Interviewer: The starting design is a nanobody against a DUF1987 domain-containing protein from a Betaproteobacteria bacterium, with both chains numbered sequentially.

Target: MKDLFIDATERTPAVRFRAESCELSLEGESYPEDVAAFYGDVIPVLESWSESDAVRIHVLVRLIYINSSSMKALYRIFDILDNGRELGKTVSIRWCYLVDDDVMQELGEDFKDRFPDLDLFLEVVE

Starting nanobody: QVQLQESGGGLVQAGGSLRLSCAASGSIFRLDIVGWYRQAPGKQREFVAISFQRYRKYAGSVKGRFTISRDNAKNTVYLQMNSLEPEDTAVYYCNVFENGEDYWGQGTQVTVSA

Predicted complex (target, then binder):
């Protein structure tokens, strides 16, 4: 597995994946002009993790805006994580949302409901 | 193989209402993420509405006028369009995202006359 570091832009989140510690973070806003290009760099890293001997992953999601195509990319990310969990890996997800962001809170709850065996924890940030 | 067929389009006067339907068929189908998009002549396809579990999101131009819904027992997605404006004239496409893939219908024409 390889590290992945993508700096945030106005339309894309910062992505950090540290292979040694199996830590992934997505932070910022996500409405890329080309969602397949942006997340096409992220998804293969997680597929490699799922197929590897790695025993765990810790994921931080701290997004303050997400468009519909990015929501589909997150769905694919969580599906890969859930597949890894089904194979016996430990997965933890922190879904962070701003205290007044009902939209992101509701989306986090919906992902938790869709993937009920995935350890997704909603955390409010002030 | 997933197939989507839209219906319910047509000609309507400004201020009127239409209800679009999208029937989904295929051997395995779960309506996880469903949506509606539209394309006016000479423009790019644009987002209209999306539904995932309880989550709903609408384009700003249709918020408060359009409602996405679904009937999973019938494998059908709906778009209720109220207070239609001539700017809503477009081909409307149903979208289903399942197993990591997007599926699209053929589209249904909606024409709103002044």

How does it sit?

Designer: The structures and all effects on binding come from prediction, so they are plausible guesses and not measurements. The nanobody lies across a mostly helical face. Its F52, in CDR2, nestles among target M71, Y75, L107, D110, F111 and R114, while R54 forms salt bridges with target D110 and D113. In CDR1, I33 rests against target M71, K72 and Y75, and D32 bonds to target Y75 and R114. In CDR3, N95 and D102 hold target K72.

Interviewer: What does F97Y do, in CDR3?

Designer: It comes out ahead in the prediction and becomes the running best. The phenylalanine touches target K72, Y75 and R76, whereas the tyrosine touches only K72, and binder K57 loses a hydrogen bond to the backbone of target I66. A hydroxyl may suit these polar surroundings, but the contacts don't explain the gain.

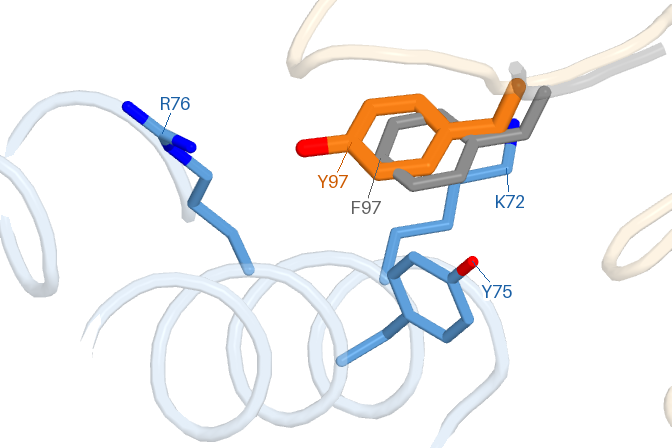
F97Y beside target K72, Y75 and R76, with the old side chain gray, the new one orange and the target's residues blue. Dashes in these pictures mark polar contacts in a single prediction; the discussion ignores those that don't recur across predictions.

Interviewer: And F52I, in CDR2?

Designer: Predicted binding is weaker. Isoleucine still reaches target D110 and F111, but not M71, Y75, L107 or R114. Binder I33 and I50 also lose touch with target M71. Although binder Q53 and Y55 pick up contacts, the smaller, branched side chain apparently cannot fill the ring's space.

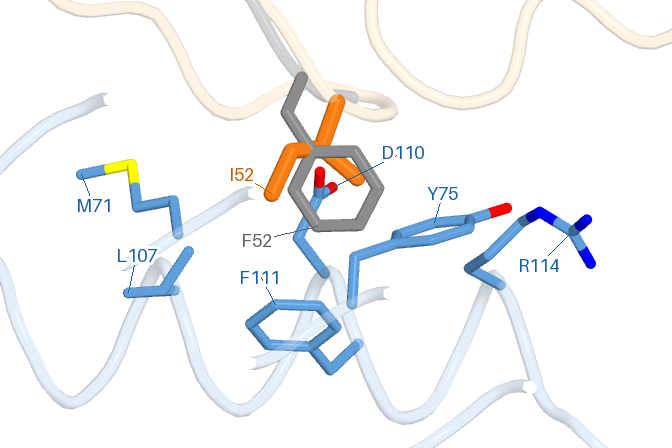
F52I with target M71, Y75, L107, D110, F111 and R114.

Interviewer: What about Y55N in CDR2 together with Y97E?

Designer: The pair is predicted to be tolerated, with no real change, so the running best stays. N55 gives up the tyrosine's contact with target M71 but keeps L107 and the backbone hydrogen bond to D110. E97 forms a salt bridge with target K72 and touches Y75, while framework Y37 loses its hydrogen bond to that lysine. Gains and losses may cancel.

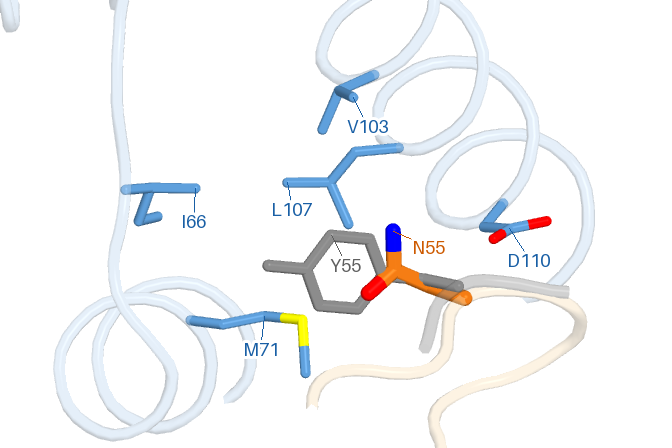
Y55N with target I66, M71, V103, L107 and D110.

Interviewer: How does Q53M fare, in CDR2?

Designer: It comes out about level and is not kept. Glutamine lies against target D110, and methionine extends to D113 and R114 as well. These are all charged, so a greasy side chain probably earns little by touching them.

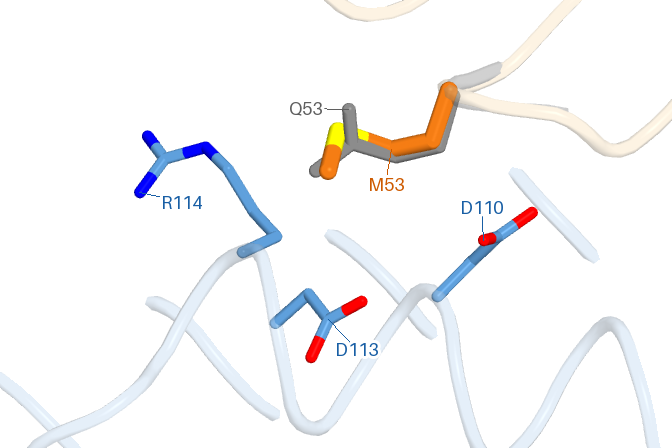
Q53M with target D110, D113 and R114.

Interviewer: And F52Y combined with Y97V?

Designer: That mutant is a far poorer predicted binder. The model cannot place it reliably, so there are no new contacts to read. The added hydroxyl might crowd the largely hydrophobic pocket around binder position 52, or valine might serve poorly beside target K72 in place of the ring. The two effects cannot be separated.

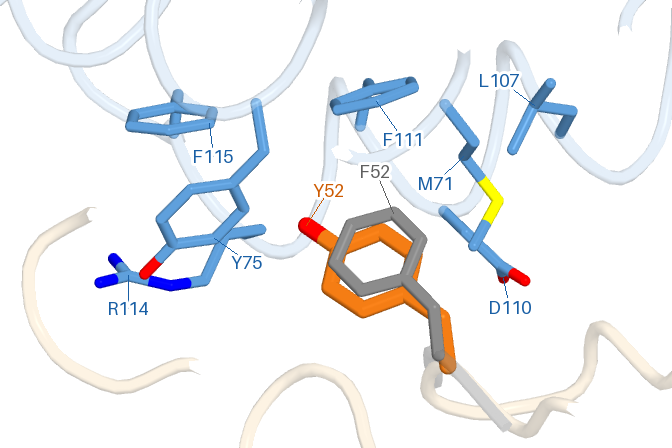
F52Y with target M71, Y75, L107, D110, F111, R114 and F115.

Interviewer: What happens with D32E, in CDR1?

Designer: Predicted binding is essentially unchanged, and the aspartate stays. Glutamate makes the same hydrogen bond to target Y75 and the same salt bridge with R114, though binder R30 slips away from that arginine. Either length of acid seems to fit.

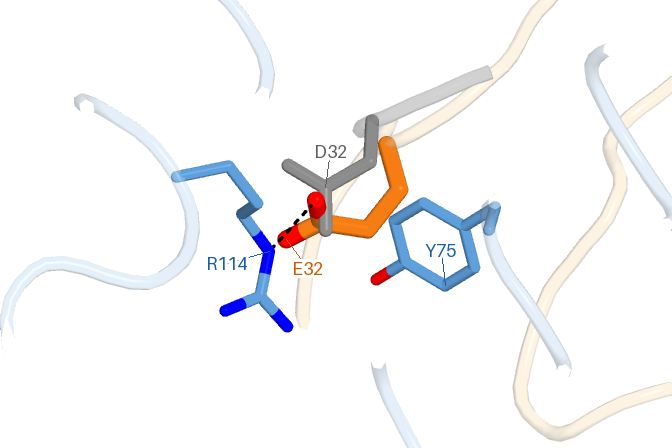
D32E with target Y75 and R114.

Interviewer: And F52N?

Designer: It is predicted to be severely damaging. Asparagine stays against target M71, Y75 and D110, and even hydrogen-bonds to Y75, but loses L107, F111 and R114. Binder D32 loses its own bond to target Y75, while binder R54 gains a salt bridge with target E109. New polar bonds seem a poor exchange for a ring buried among hydrophobic side chains.

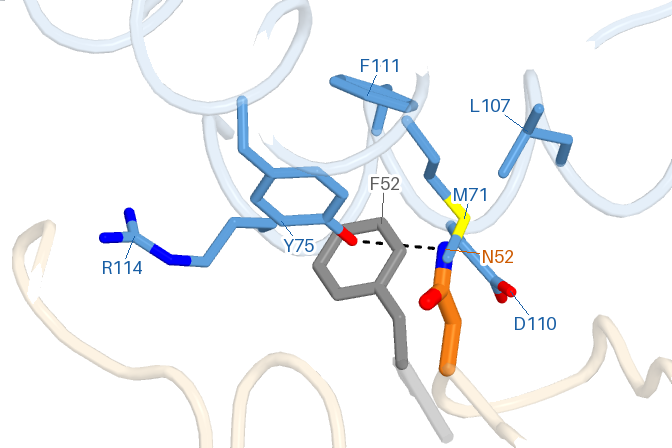
F52N with target M71, Y75, L107, D110, F111 and R114.

Interviewer: What about F52V?

Designer: This mutant falls behind in the prediction. Of the ring's partners, valine keeps only target M71 and D110. Binder D32 lets go of target Y75 and R114, and binder Y37 shifts its hydrogen bond from target K72 to S68. As with isoleucine, being hydrophobic appears insufficient without the ring's size and shape.

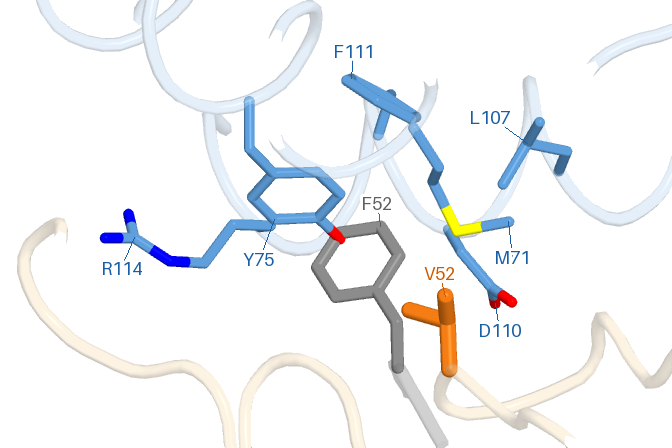
F52V with target M71, Y75, L107, D110, F111 and R114.

Interviewer: What does I33T do, in CDR1?

Designer: It is expected to hurt badly, and no dependable binding arrangement emerges. Isoleucine sits against target M71, K72 and Y75, all of which offer nonpolar surface, the lysine through its carbon chain. Threonine is also branched, but smaller and polar, so it presumably covers that patch poorly.

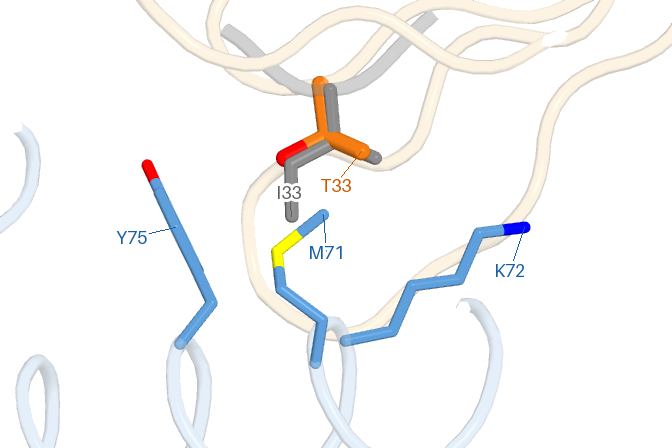
I33T with target M71, K72 and Y75.

Interviewer: And I33K with D102G, in CDR3?

Designer: Predicted binding is much weaker, and again the model settles on no convincing complex. The mutations put a positive charge near target K72 and remove the acid that pairs with it. They also take away the isoleucine's hydrophobic fit. Any of these could contribute.

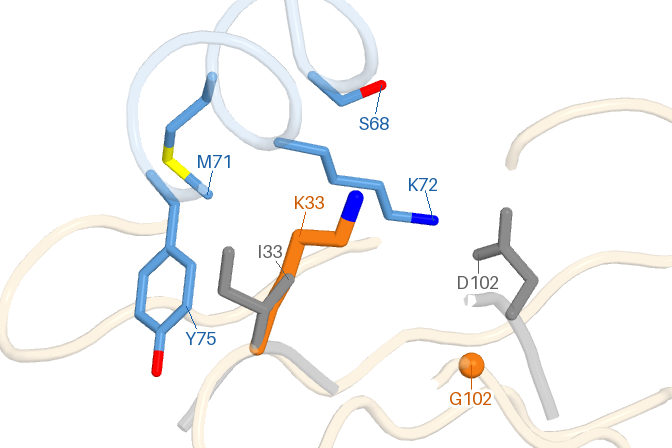
The I33K, D102G mutant laid onto the earlier design's pose, with target S68, M71, K72 and Y75.

Interviewer: What if D102G comes with Y97I?

Designer: That comes out far behind in the prediction. I97 touches target Y75 instead of K72, and glycine has no lasting contact to replace the salt bridge. Both positions thus release target K72, which suggests that holding this lysine matters, though neither mutation is tested alone.

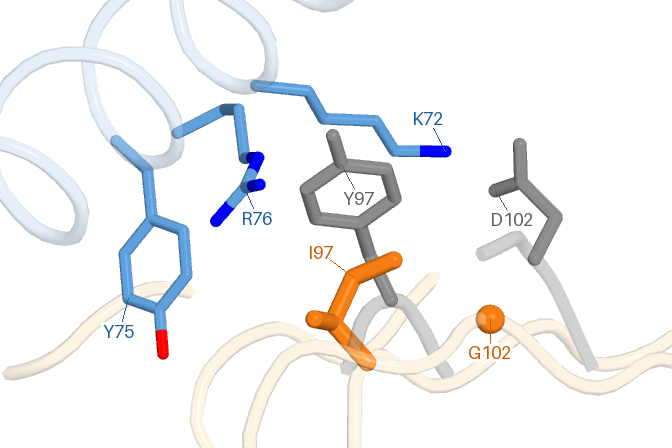
Y97I and D102G with target K72, Y75 and R76.

Interviewer: How about I28N in CDR1 with N99P in CDR3?

Designer: Together they are predicted to be advantageous, and this mutant becomes the running best. Binder position 28 makes no consistent contact before or after. Nor does N99, but P99 rests against target Y75 and D79, and binder Y97 gains a hydrogen bond to the backbone of target K72. Proline may stiffen the loop in a useful shape, although an indirect contribution from I28N remains possible.

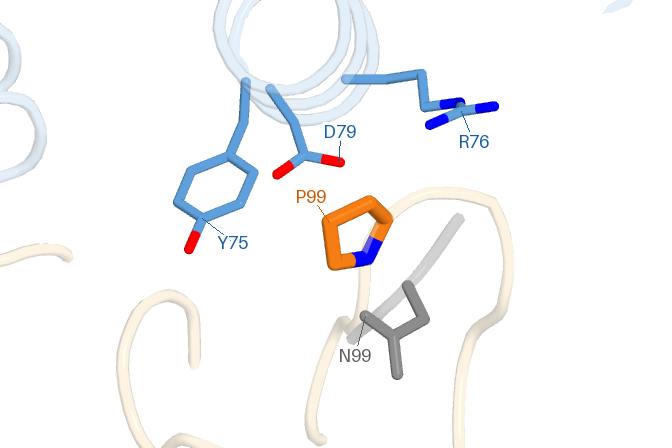
N99P with target Y75, R76 and D79.

Interviewer: And L31K in CDR1 with Y55T?

Designer: This is a better predicted binder, so both mutations join the running best. L31 has no regular partner, whereas K31 lies along target R114 and makes backbone hydrogen bonds with Y75 and R114. T55 drops the tyrosine's contact with target V103, keeps M71, L107 and the backbone bond to D110, and adds another hydrogen bond to that acid. Binder K57 engages target I66, N67 and M71. Binder R30 moves away from target R114, probably easing repulsion, while binder D32 loses its salt bridge there. The added hydrogen bonds may explain the gain, but neither mutation can claim it alone.

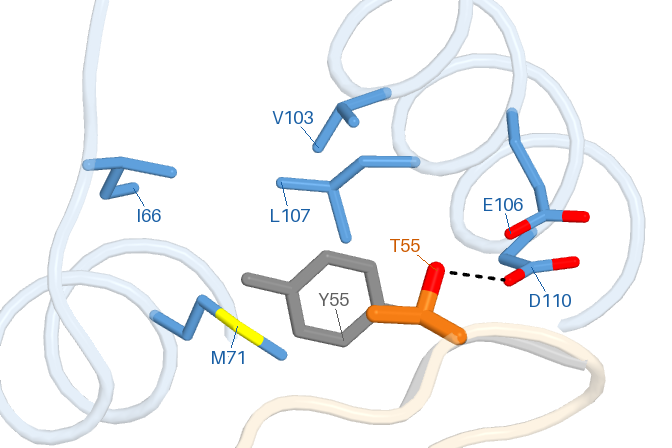
Y55T with target I66, M71, V103, E106, L107 and D110.

Interviewer: What about I50Q in CDR2 with Y97W?

Designer: The combination is expected to hurt. Q50 keeps the isoleucine's contact with target S68 and adds a hydrogen bond to its backbone. W97 still touches target K72 and Y75 but lacks the tyrosine's bond to the K72 backbone. Binder N95 and D32 lose their hydrogen bonds to target K72 and Y75, respectively, and binder K31 now has its charge near target R114. Either mutation could be unsettling the polar network.

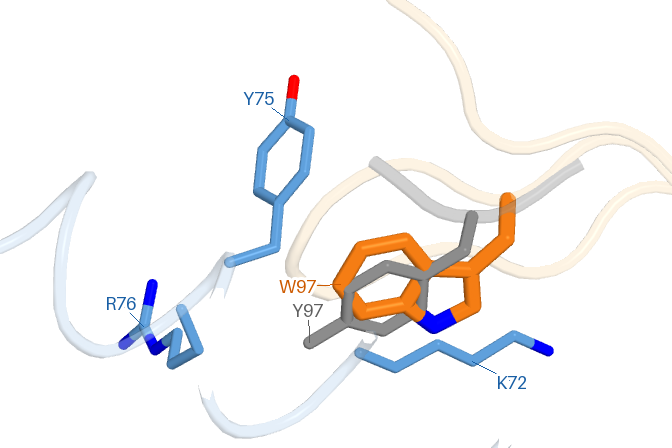
Y97W with target K72, Y75 and R76.

Interviewer: How does R54N do, in CDR2?

Designer: It is predicted to be tolerated, with no clear gain, so the arginine stays. Asparagine gives up the salt bridges with target D110 and D113 but keeps the contact with E106 and the backbone hydrogen bond to D110. Those salt bridges appear dispensable, perhaps because water competes for the charges.

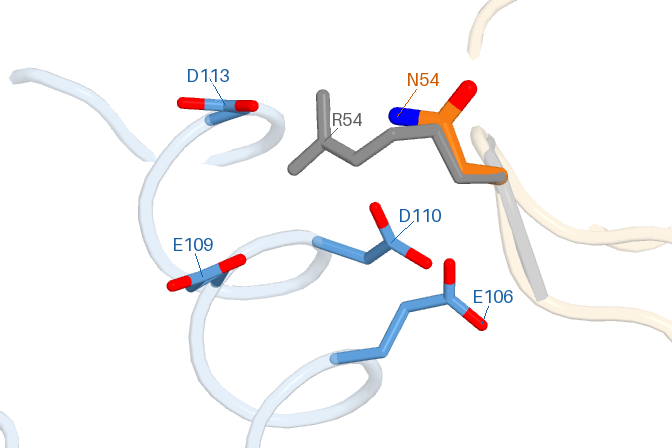
R54N with target E106, E109, D110 and D113.

Interviewer: And I50R?

Designer: Predicted binding is far weaker. Where isoleucine simply rests against target S68, arginine hydrogen-bonds to it and reaches M71. However, binder K31, D32 and Y37 lose hydrogen bonds to target R114, Y75 and K72, respectively. A long, positive side chain near target K72 probably disturbs the fit well beyond its own position.

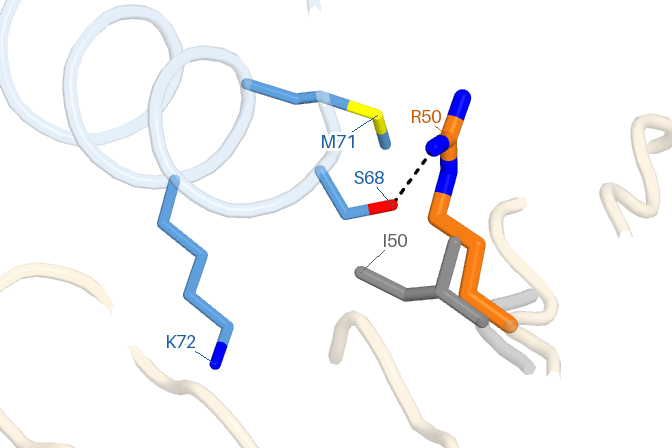
I50R with target S68, M71 and K72.

Interviewer: Which design is best overall?

Designer: The one carrying I28N, L31K, Y55T, F97Y and N99P. It comes out far ahead of the start in the prediction, and its interface is modelled with confidence.

Final nanobody: QVQLQESGGGLVQAGGSLRLSCAASGSNFRKDIVGWYRQAPGKQREFVAISFQRTRKYAGSVKGRFTISRDNAKNTVYLQMNSLEPEDTAVYYCNVYEPGEDYWGQGTQVTVSA

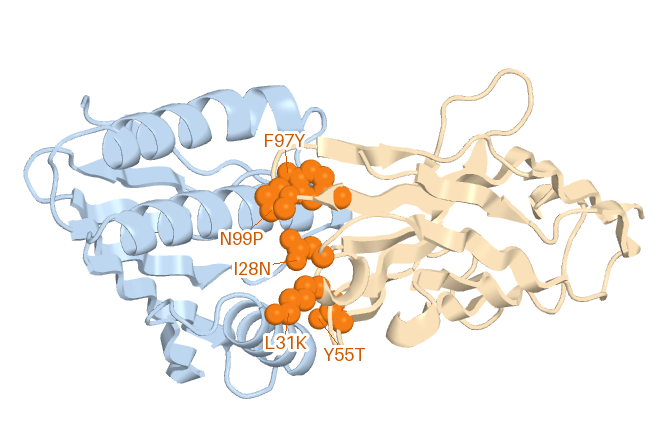
The whole final complex, with the target pale blue, the binder pale orange and the side chains that differ from the start as orange spheres.

Interviewer: So what does this target want from a binder?

Designer: The predictions favor a hydrophobic core ringed by polar bonds. The core needs phenylalanine at binder position 52, among target M71, L107 and F111, and isoleucine at 33, against target K72 and Y75. Isoleucine is also preferred at binder position 50, beside target S68.

Around that core, they favor holding target K72 with binder Y37, N95, Y97 and the acidic D102, and bonding to target Y75 with an acid at binder position 32. Backbone hydrogen bonds from binder positions 54 and 55 secure target D110. P99 against the target's helix, and K31 with T55, belong to favored pairs whose individual shares are unknown. Binder positions 53 and 54 appear more forgiving.

The predictions argue against smaller or polar side chains at binder positions 33 and 52, arginine at 50, and combinations that release target K72. An extra hydrogen bond or salt bridge is not expected to pay if it costs the fit of the core or the bonds around it.